Single-residue changes in a minibinder against a glutaredoxin domain-containing protein

The target is a glutaredoxin domain-containing protein from leotiomyceta, possibly represented here by one domain.

Target sequence: MFILRRLFQTAALPEAMAAAKTKAQQIIDENGVAVFSKSYCPYCNATKRLLDSVGAKYYVLELDQVSDGSEIQSALEEMTGQRTVPNVFINRKHIGGNSDVQARKDDLKDLLAEAGAI

Starting minibinder sequence: SRRERLLAEYRERREPLLELAAGHPAIAEMIEDNEAAAAEQLRLNPGVSERDFFRDQADHARSGYDFVKLQYPEDAADFDEEEFDRLLDRFAQ

Predicted structure:
Amino acid sequence: MFILRRLFQTAALPEAMAAAKTKAQQIIDENGVAVFSKSYCPYCNATKRLLDSVGAKYYVLELDQVSDGSEIQSALEEMTGQRTVPNVFINRKHIGGNSDVQARKDDLKDLLAEAGAI
Amino acid sequence: SRRERLLAEYRERREPLLELAAGHPAIAEMIEDNEAAAAEQLRLNPGVSERDFFRDQADHARSGYDFVKLQYPEDAADFDEEEFDRLLDRFAQ
Repeated sequence: MFILRRLFQTAALPEAMAAAKTKAQQIIDENGVAVFSKSYCPYCNATKRLLDSVGAKYYVLELDQVSDGSEIQSALEEMTGQRTVPNVFINRKHIGGNSDVQARKDDLKDLLAEAGAI
Repeated sequence: SRRERLLAEYRERREPLLELAAGHPAIAEMIEDNEAAAAEQLRLNPGVSERDFFRDQADHARSGYDFVKLQYPEDAADFDEEEFDRLLDRFAQ
């Protein structure tokens, strides 16, 4: 009984990861700014406040509110080396986390304009 | 309650991080302030698994440290980042 369930779960893991990578990449490709977030995370909120302060248009995926959120987080770690949230992409380029976005505050408007997000 | 038990265990698991951060007031404050995010996670997602809860909170501490390092680089000077990462791995287990 448990052996069959474990075998099915093991066989589905590579397909679930591939689907998560495809979904993450589509979000990155389709949006000038993509923020992979968790709704309770204060560092995600800090990034959103900075983006709001410059009038940026950005897409947010709240990983804690979607059923495939953990798979997407693992896919993002494989793709970028970053497990943490926020995980931020501008113009399809990986920017990093909150500290990385905050560190770029002085040229953020230029980055956002190039992405079509302002 | 489950929430009270998880928050009590959160505080117990956090103790080695606070010990490492002794003498680093911005890092210590970040570690203490992150409890509010832990409580909010449990409020918004009361069914979160224990494993996912502690893993998520370890990730938050990493994000918090990176922000402290940016804002208060002198506080992060001489901080043992390798030991911090090891302690966070244990925190998440």

All structures and outcomes are computed, with each verdict resting on a predicted interface and not on an experiment.

Trial 1 introduces p.Asn45His, and the modelled interface improves. Asn45, in a binder loop, only grazes target Asp64. Histidine hydrogen-bonds to that aspartate and rests against target Tyr40, which binder Leu44 now also contacts. The imidazole ring probably helps by offering both a polar group to the acid and a flat surface to the tyrosine. This design becomes the current lead.

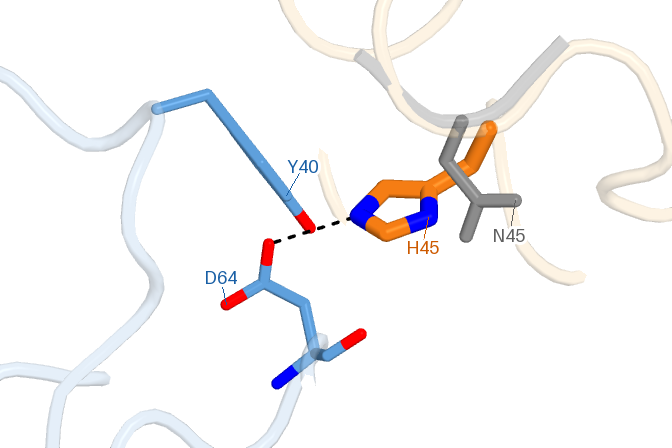
The p.Asn45His change beside target Tyr40 and Asp64, with the old side chain in gray, the new one in orange and target residues in blue. Each close-up shows one of several predicted models, with close polar atoms joined by dashes; the description keeps to bonds found in a majority of the models.

Trial 2, p.Glu83Lys, leaves the prediction essentially unchanged. Neither side chain at this position in binder helix 5 keeps a steady contact with the target, which likely explains why reversing the charge matters so little. Glu83 is retained.

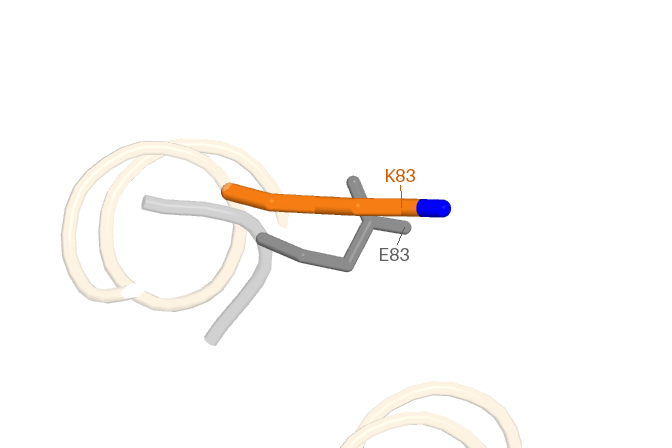
The p.Glu83Lys change, with no target residue near enough to be drawn.

In trial 3, p.Leu70Val ranks lower than the current lead. From binder helix 3, leucine lies against target Ser99, Gln102 and Ala103, whereas the shorter valine reaches only Ser99. Binder Ala37 also loses its contact with target Pro42. Covering this helical patch appears to take the length of leucine, which stays.

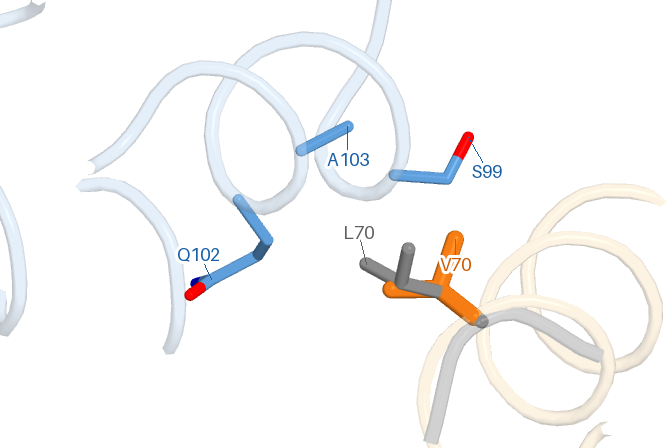
The p.Leu70Val change with target Ser99, Gln102 and Ala103.

Trial 4 tests p.Met30Thr and yields neither a predicted gain nor a loss. Methionine and threonine, in binder helix 2, each only brush target Tyr43, so the position seems peripheral. Binder Phe67 loses its contacts with target Tyr43 and Gln102 without an evident penalty. The change is not kept.

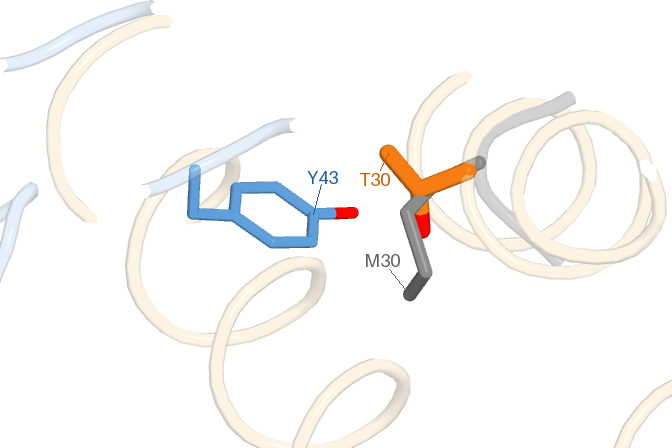
The p.Met30Thr change near target Tyr43.

With p.Asn34Leu, trial 5 comes out level with the current lead. Asn34, in binder helix 2, hydrogen-bonds to target Tyr43, and leucine replaces that bond with nonpolar contact. Tyrosine offers both a hydroxyl and an aromatic ring, so one interaction may compensate for the other. Asparagine remains.

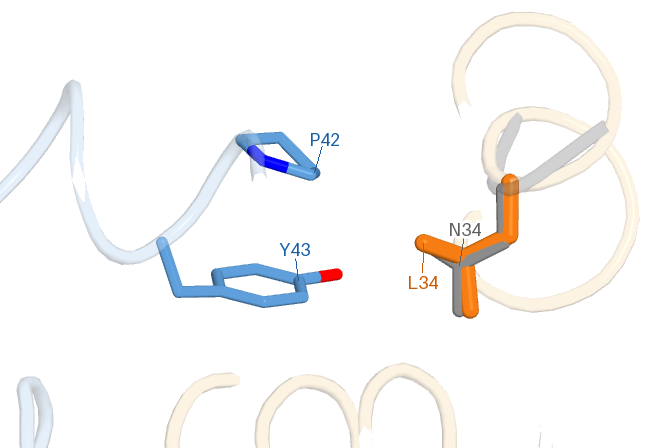
The p.Asn34Leu change with target Pro42 and Tyr43.

Trial 6, p.Asp66Tyr, makes no appreciable difference to the ranking. Despite its size, tyrosine at this site in binder helix 3 merely skims target Ser99, as aspartate does, so the ring apparently finds no useful surface. Binder Asp59 also loses contact with target Thr84. The current lead stands.

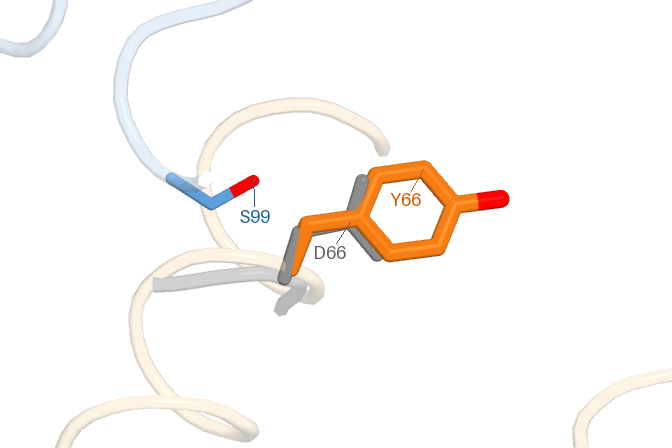
The p.Asp66Tyr change near target Ser99.

For p.Leu44Ile in trial 7, the modelled interface holds steady. Leucine in binder helix 2 sits against target Tyr40, while its isomer has only glancing contact with target Ser39 and Tyr40. The leucine contact that appears in trial 1 therefore seems dispensable, although Leu44 is kept.

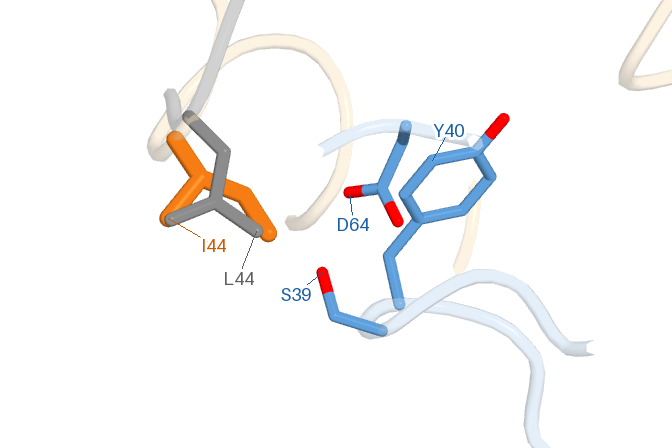
The p.Leu44Ile change with target Ser39, Tyr40 and Asp64.

Trial 8 makes the change p.Gln41Ser and ties with the current lead. Gln41, in binder helix 2, both touches and hydrogen-bonds to target Tyr40. Serine keeps the contact without the bond, and binder Asp56 gains close contact with the same tyrosine. The bond is either of little value or offset by that adjustment. Glutamine is retained.

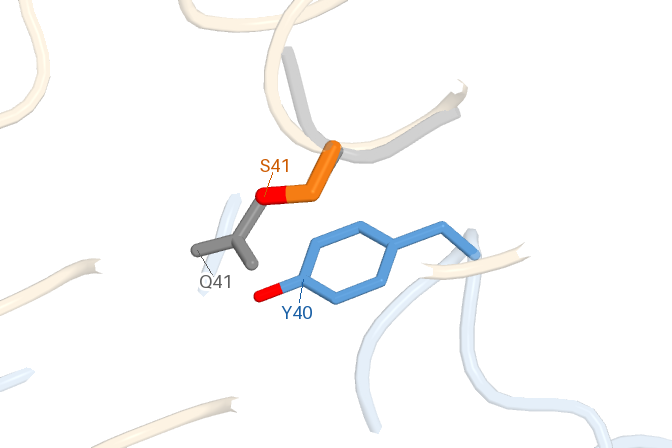
The p.Gln41Ser change beside target Tyr40.

In trial 9, p.Asp59Glu is neutral in the prediction. Either acid in binder helix 3 forms a salt bridge with target Arg83. The longer glutamate gives up contact with target Thr84 but lies along Arg83 and hydrogen-bonds to target Gln73, while binder Leu44 leaves target Tyr40. The preserved charge pair plausibly accounts for the similar result, and Asp59 stays.

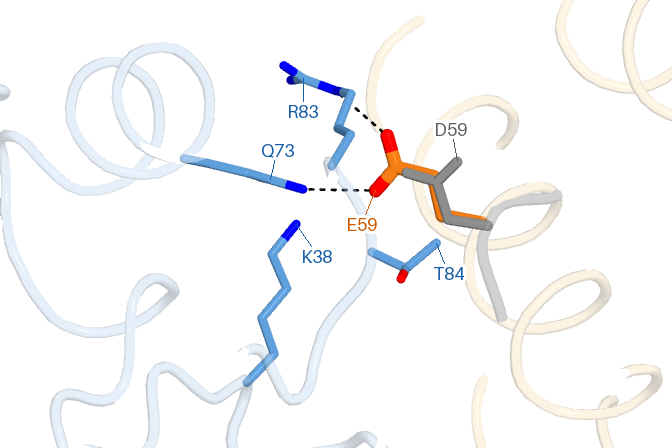
The p.Asp59Glu change with target Lys38, Gln73, Arg83 and Thr84.

Trial 10, p.Asp56Ser, produces a large predicted loss. Asp56, in binder helix 3, forms a salt bridge with target Lys38 and a hydrogen bond to target Tyr40, and the short, uncharged serine makes neither. Binder Ala37, Leu44 and Asp59 also lose their contacts with target Pro42, Tyr40 and Thr84, respectively. The spread of these losses suggests that the aspartate helps seat the binder as a whole. The change is discarded.

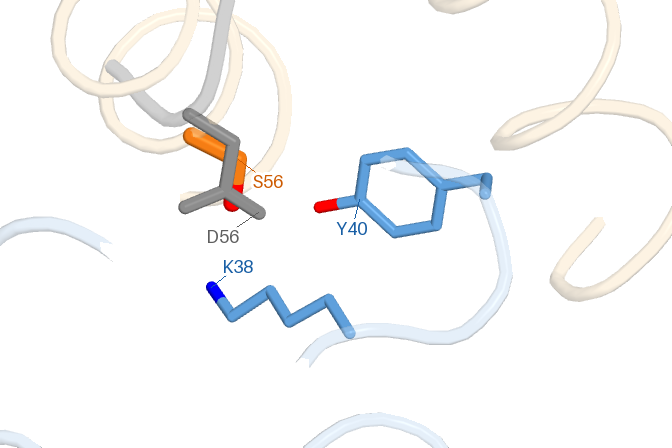
The p.Asp56Ser change with target Lys38 and Tyr40.

Trial 11 introduces p.Asn34Phe and comes out far behind in the prediction. Binder Phe34 presses against target Pro42 and Tyr43 in place of the asparagine hydrogen bond to Tyr43, and binder Leu44 loses target Tyr40. Leucine also forfeits that bond, at no cost, so the likelier problem is a rigid ring too bulky for the space. Asn34 remains in the current lead.

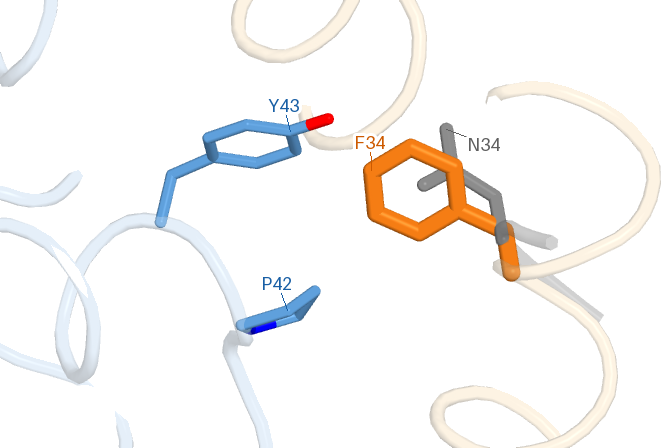
The p.Asn34Phe change with target Pro42 and Tyr43.

With p.Gln41Trp in trial 12, the modelled interface deteriorates sharply. Binder Trp41 touches target Tyr40 without the glutamine hydrogen bond, and binder Leu44 and His45 both lose contact with that tyrosine. Since serine is tolerated without the bond, the indole probably does harm by crowding its neighbours away from Tyr40. The change is dropped.

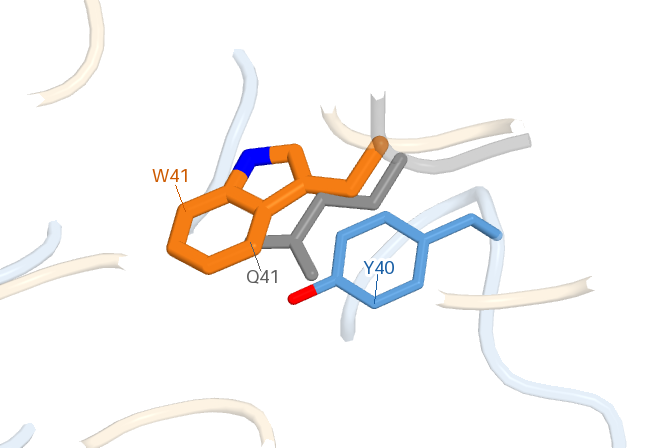
The p.Gln41Trp change beside target Tyr40.

Trial 13, p.Arg55Glu, ranks alongside the current lead. Arg55, in binder helix 3, places a positive charge close to target Arg83. Glutamate removes this potential repulsion but forms no steady contact with the target. An opposite charge apparently offers little unless it is positioned to pair, and Arg55 is left in place.

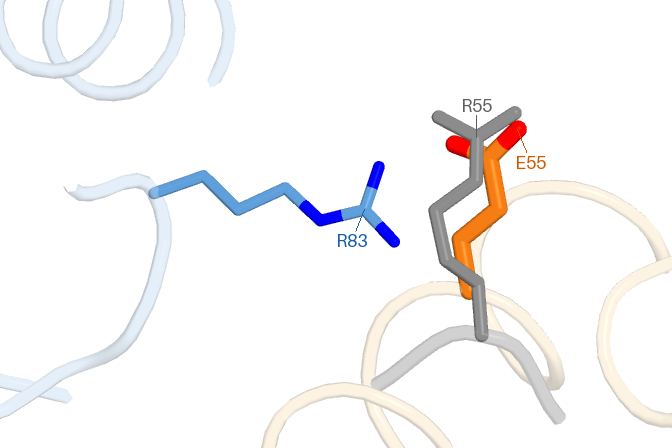
The p.Arg55Glu change near target Arg83.

In trial 14, p.His60Met is superior by the score. Histidine in binder helix 3 contacts target Tyr40 and Cys41, and methionine extends that coverage to Pro42 and Tyr43. A flexible, nonpolar chain plausibly follows this largely hydrophobic stretch better than a polar ring. The gain comes even though binder Asp56 loses its hydrogen bond to Tyr40, and binder Ala37 and Asp59 lose contact with target Pro42 and Thr84, respectively. The design carrying His45 and Met60 becomes the current lead.

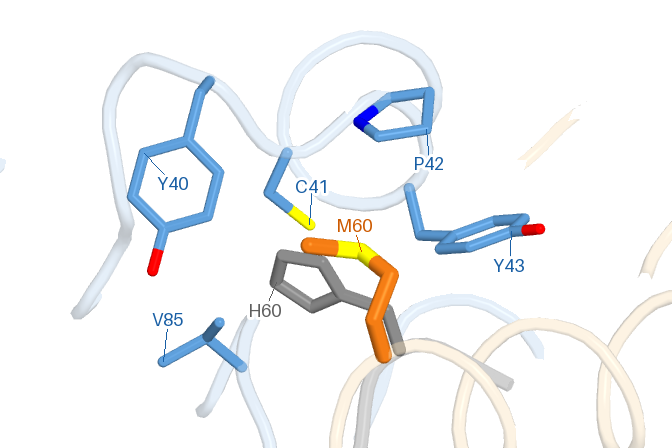
The p.His60Met change with target Tyr40, Cys41, Pro42, Tyr43 and Val85.

Trial 15 tests p.Glu15Ala, and the prediction scarcely moves. This position in binder helix 1 has no lasting contact with the target as either residue, so removing the charge presumably goes unnoticed at the interface. Glu15 is kept.

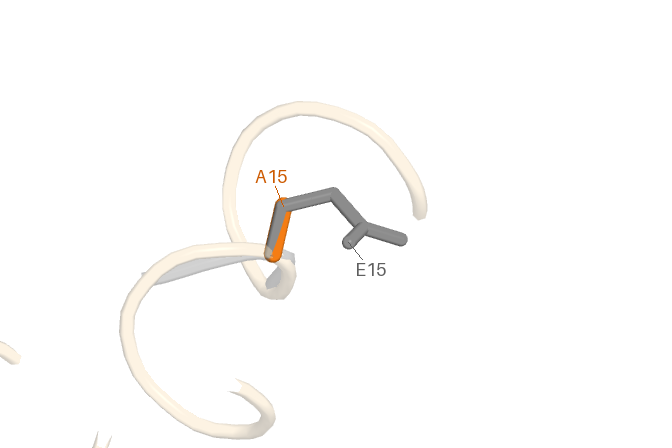
The p.Glu15Ala change, with no target residue close enough to be shown.

For p.Glu40Asp, trial 16 finishes even with the current lead. Glu40, in binder helix 2, leans on target Tyr40, which the shorter aspartate hardly reaches. That contact seems to contribute little, and the change is not carried forward.

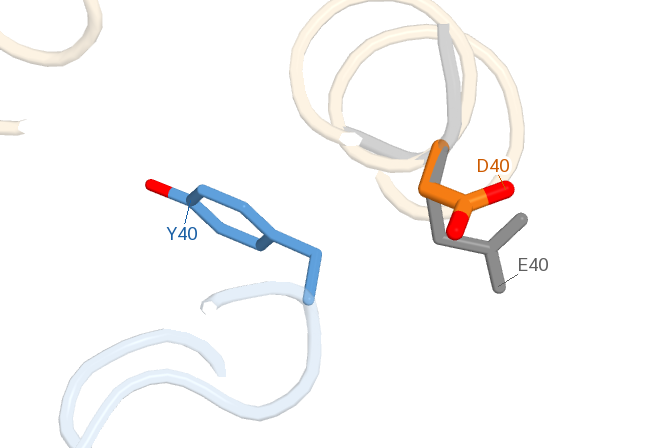
The p.Glu40Asp change near target Tyr40.

Trial 17, p.Ala37Leu, is inferior by the score. In the current lead, Ala37 of binder helix 2 only lightly touches target Tyr40 and Pro42. Leucine makes firm contact with Pro42, and binder Asp59 gains a hydrogen bond to target Gln73. However, binder Met60 loses Pro42, binder Asn34 no longer rests against target Tyr43, and binder Phe67 loses target Gln102. The larger side chain seems to compete with Met60 for the proline and disturb the surrounding fit, so alanine stays.

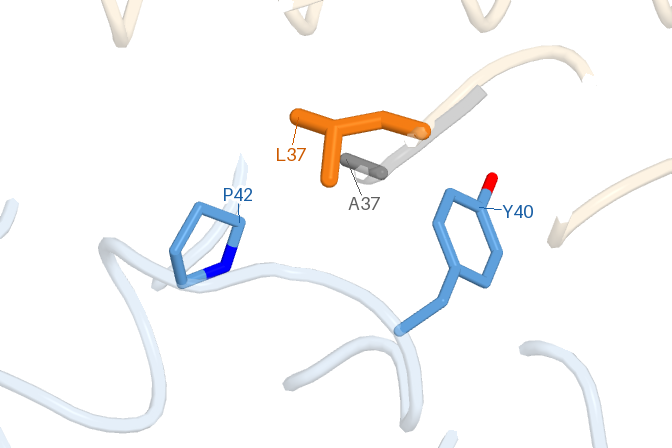
The p.Ala37Leu change with target Tyr40 and Pro42.

In trial 18, p.Gly64Ala gives a predicted loss. Gly64, in binder helix 3, makes only faint contact with target Tyr43. The added methyl group meets that tyrosine, but binder Asn34 no longer lies against it and binder Met60 loses target Tyr40. Although alanine generally suits helices better, glycine here may leave room that the target needs for a close approach. Gly64 is retained.

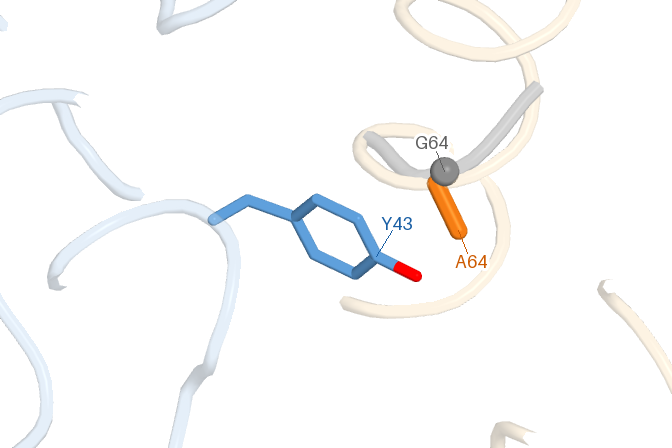
The p.Gly64Ala change beside target Tyr43.

Trial 19 introduces p.Asp66Asn, with no clear shift in the ranking. Binder Asn66, like the aspartate, stays at the fringe of target Ser99. Together with the tyrosine variant, this suggests that neither charge nor size matters much here. The current lead is unchanged.

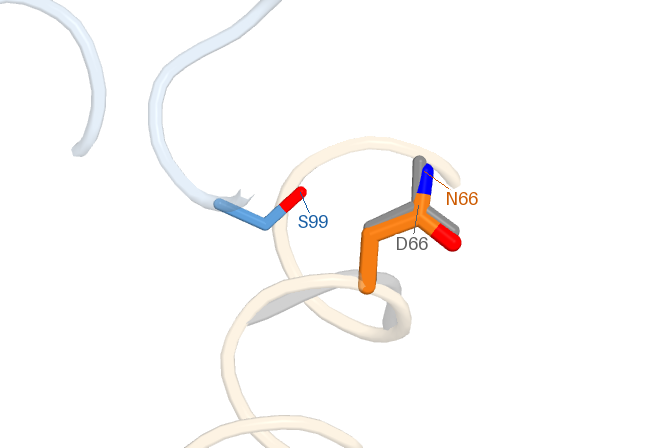
The p.Asp66Asn change near target Ser99.

The best design overall is that of trial 14, p.Asn45His/p.His60Met. It ranks far higher than the starting design, and its interface is predicted with confidence.

Final minibinder sequence: SRRERLLAEYRERREPLLELAAGHPAIAEMIEDNEAAAAEQLRLHPGVSERDFFRDQADMARSGYDFVKLQYPEDAADFDEEEFDRLLDRFAQ

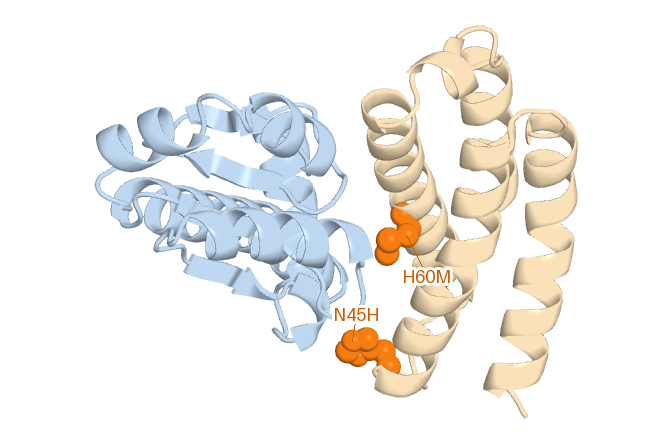
The whole final complex, with the target in pale blue, the binder in pale orange and the side chains that differ from the start as orange spheres.

The predictions favor a binder that fits closely around the target stretch from Tyr40 to Tyr43. A flexible hydrophobic side chain at binder position 60, here methionine, covers that stretch, while histidine at 45 links target Tyr40 to a hydrogen bond with target Asp64. Leucine at binder position 70 is preferred over the shorter valine for spanning target Ser99, Gln102 and Ala103. Binder Ser63, hydrogen-bonded to the backbone of target Val85, and binder Phe67, against target Tyr43 and Gln102, also belong to the modelled interface but are not varied.

Among the charged positions, the predictions favor an acid at binder position 56 facing target Lys38. Its salt bridge persists in the best design while its hydrogen bond to Tyr40 does not, suggesting that the charge pair matters more. Either aspartate or glutamate serves at binder position 59 opposite target Arg83. The changes tried at binder positions 15, 30, 40, 44, 55, 66 and 83 make little difference.

The main thing to avoid, by these predictions, is extra bulk around target Tyr40, Pro42 and Tyr43. Binder position 34 accepts asparagine or leucine but not phenylalanine, and 41 accepts glutamine or serine but not tryptophan. Positions 37 and 64 fare better as alanine and glycine than with the larger residues tried. On this surface, a new contact appears unhelpful when it displaces neighbours that already fit.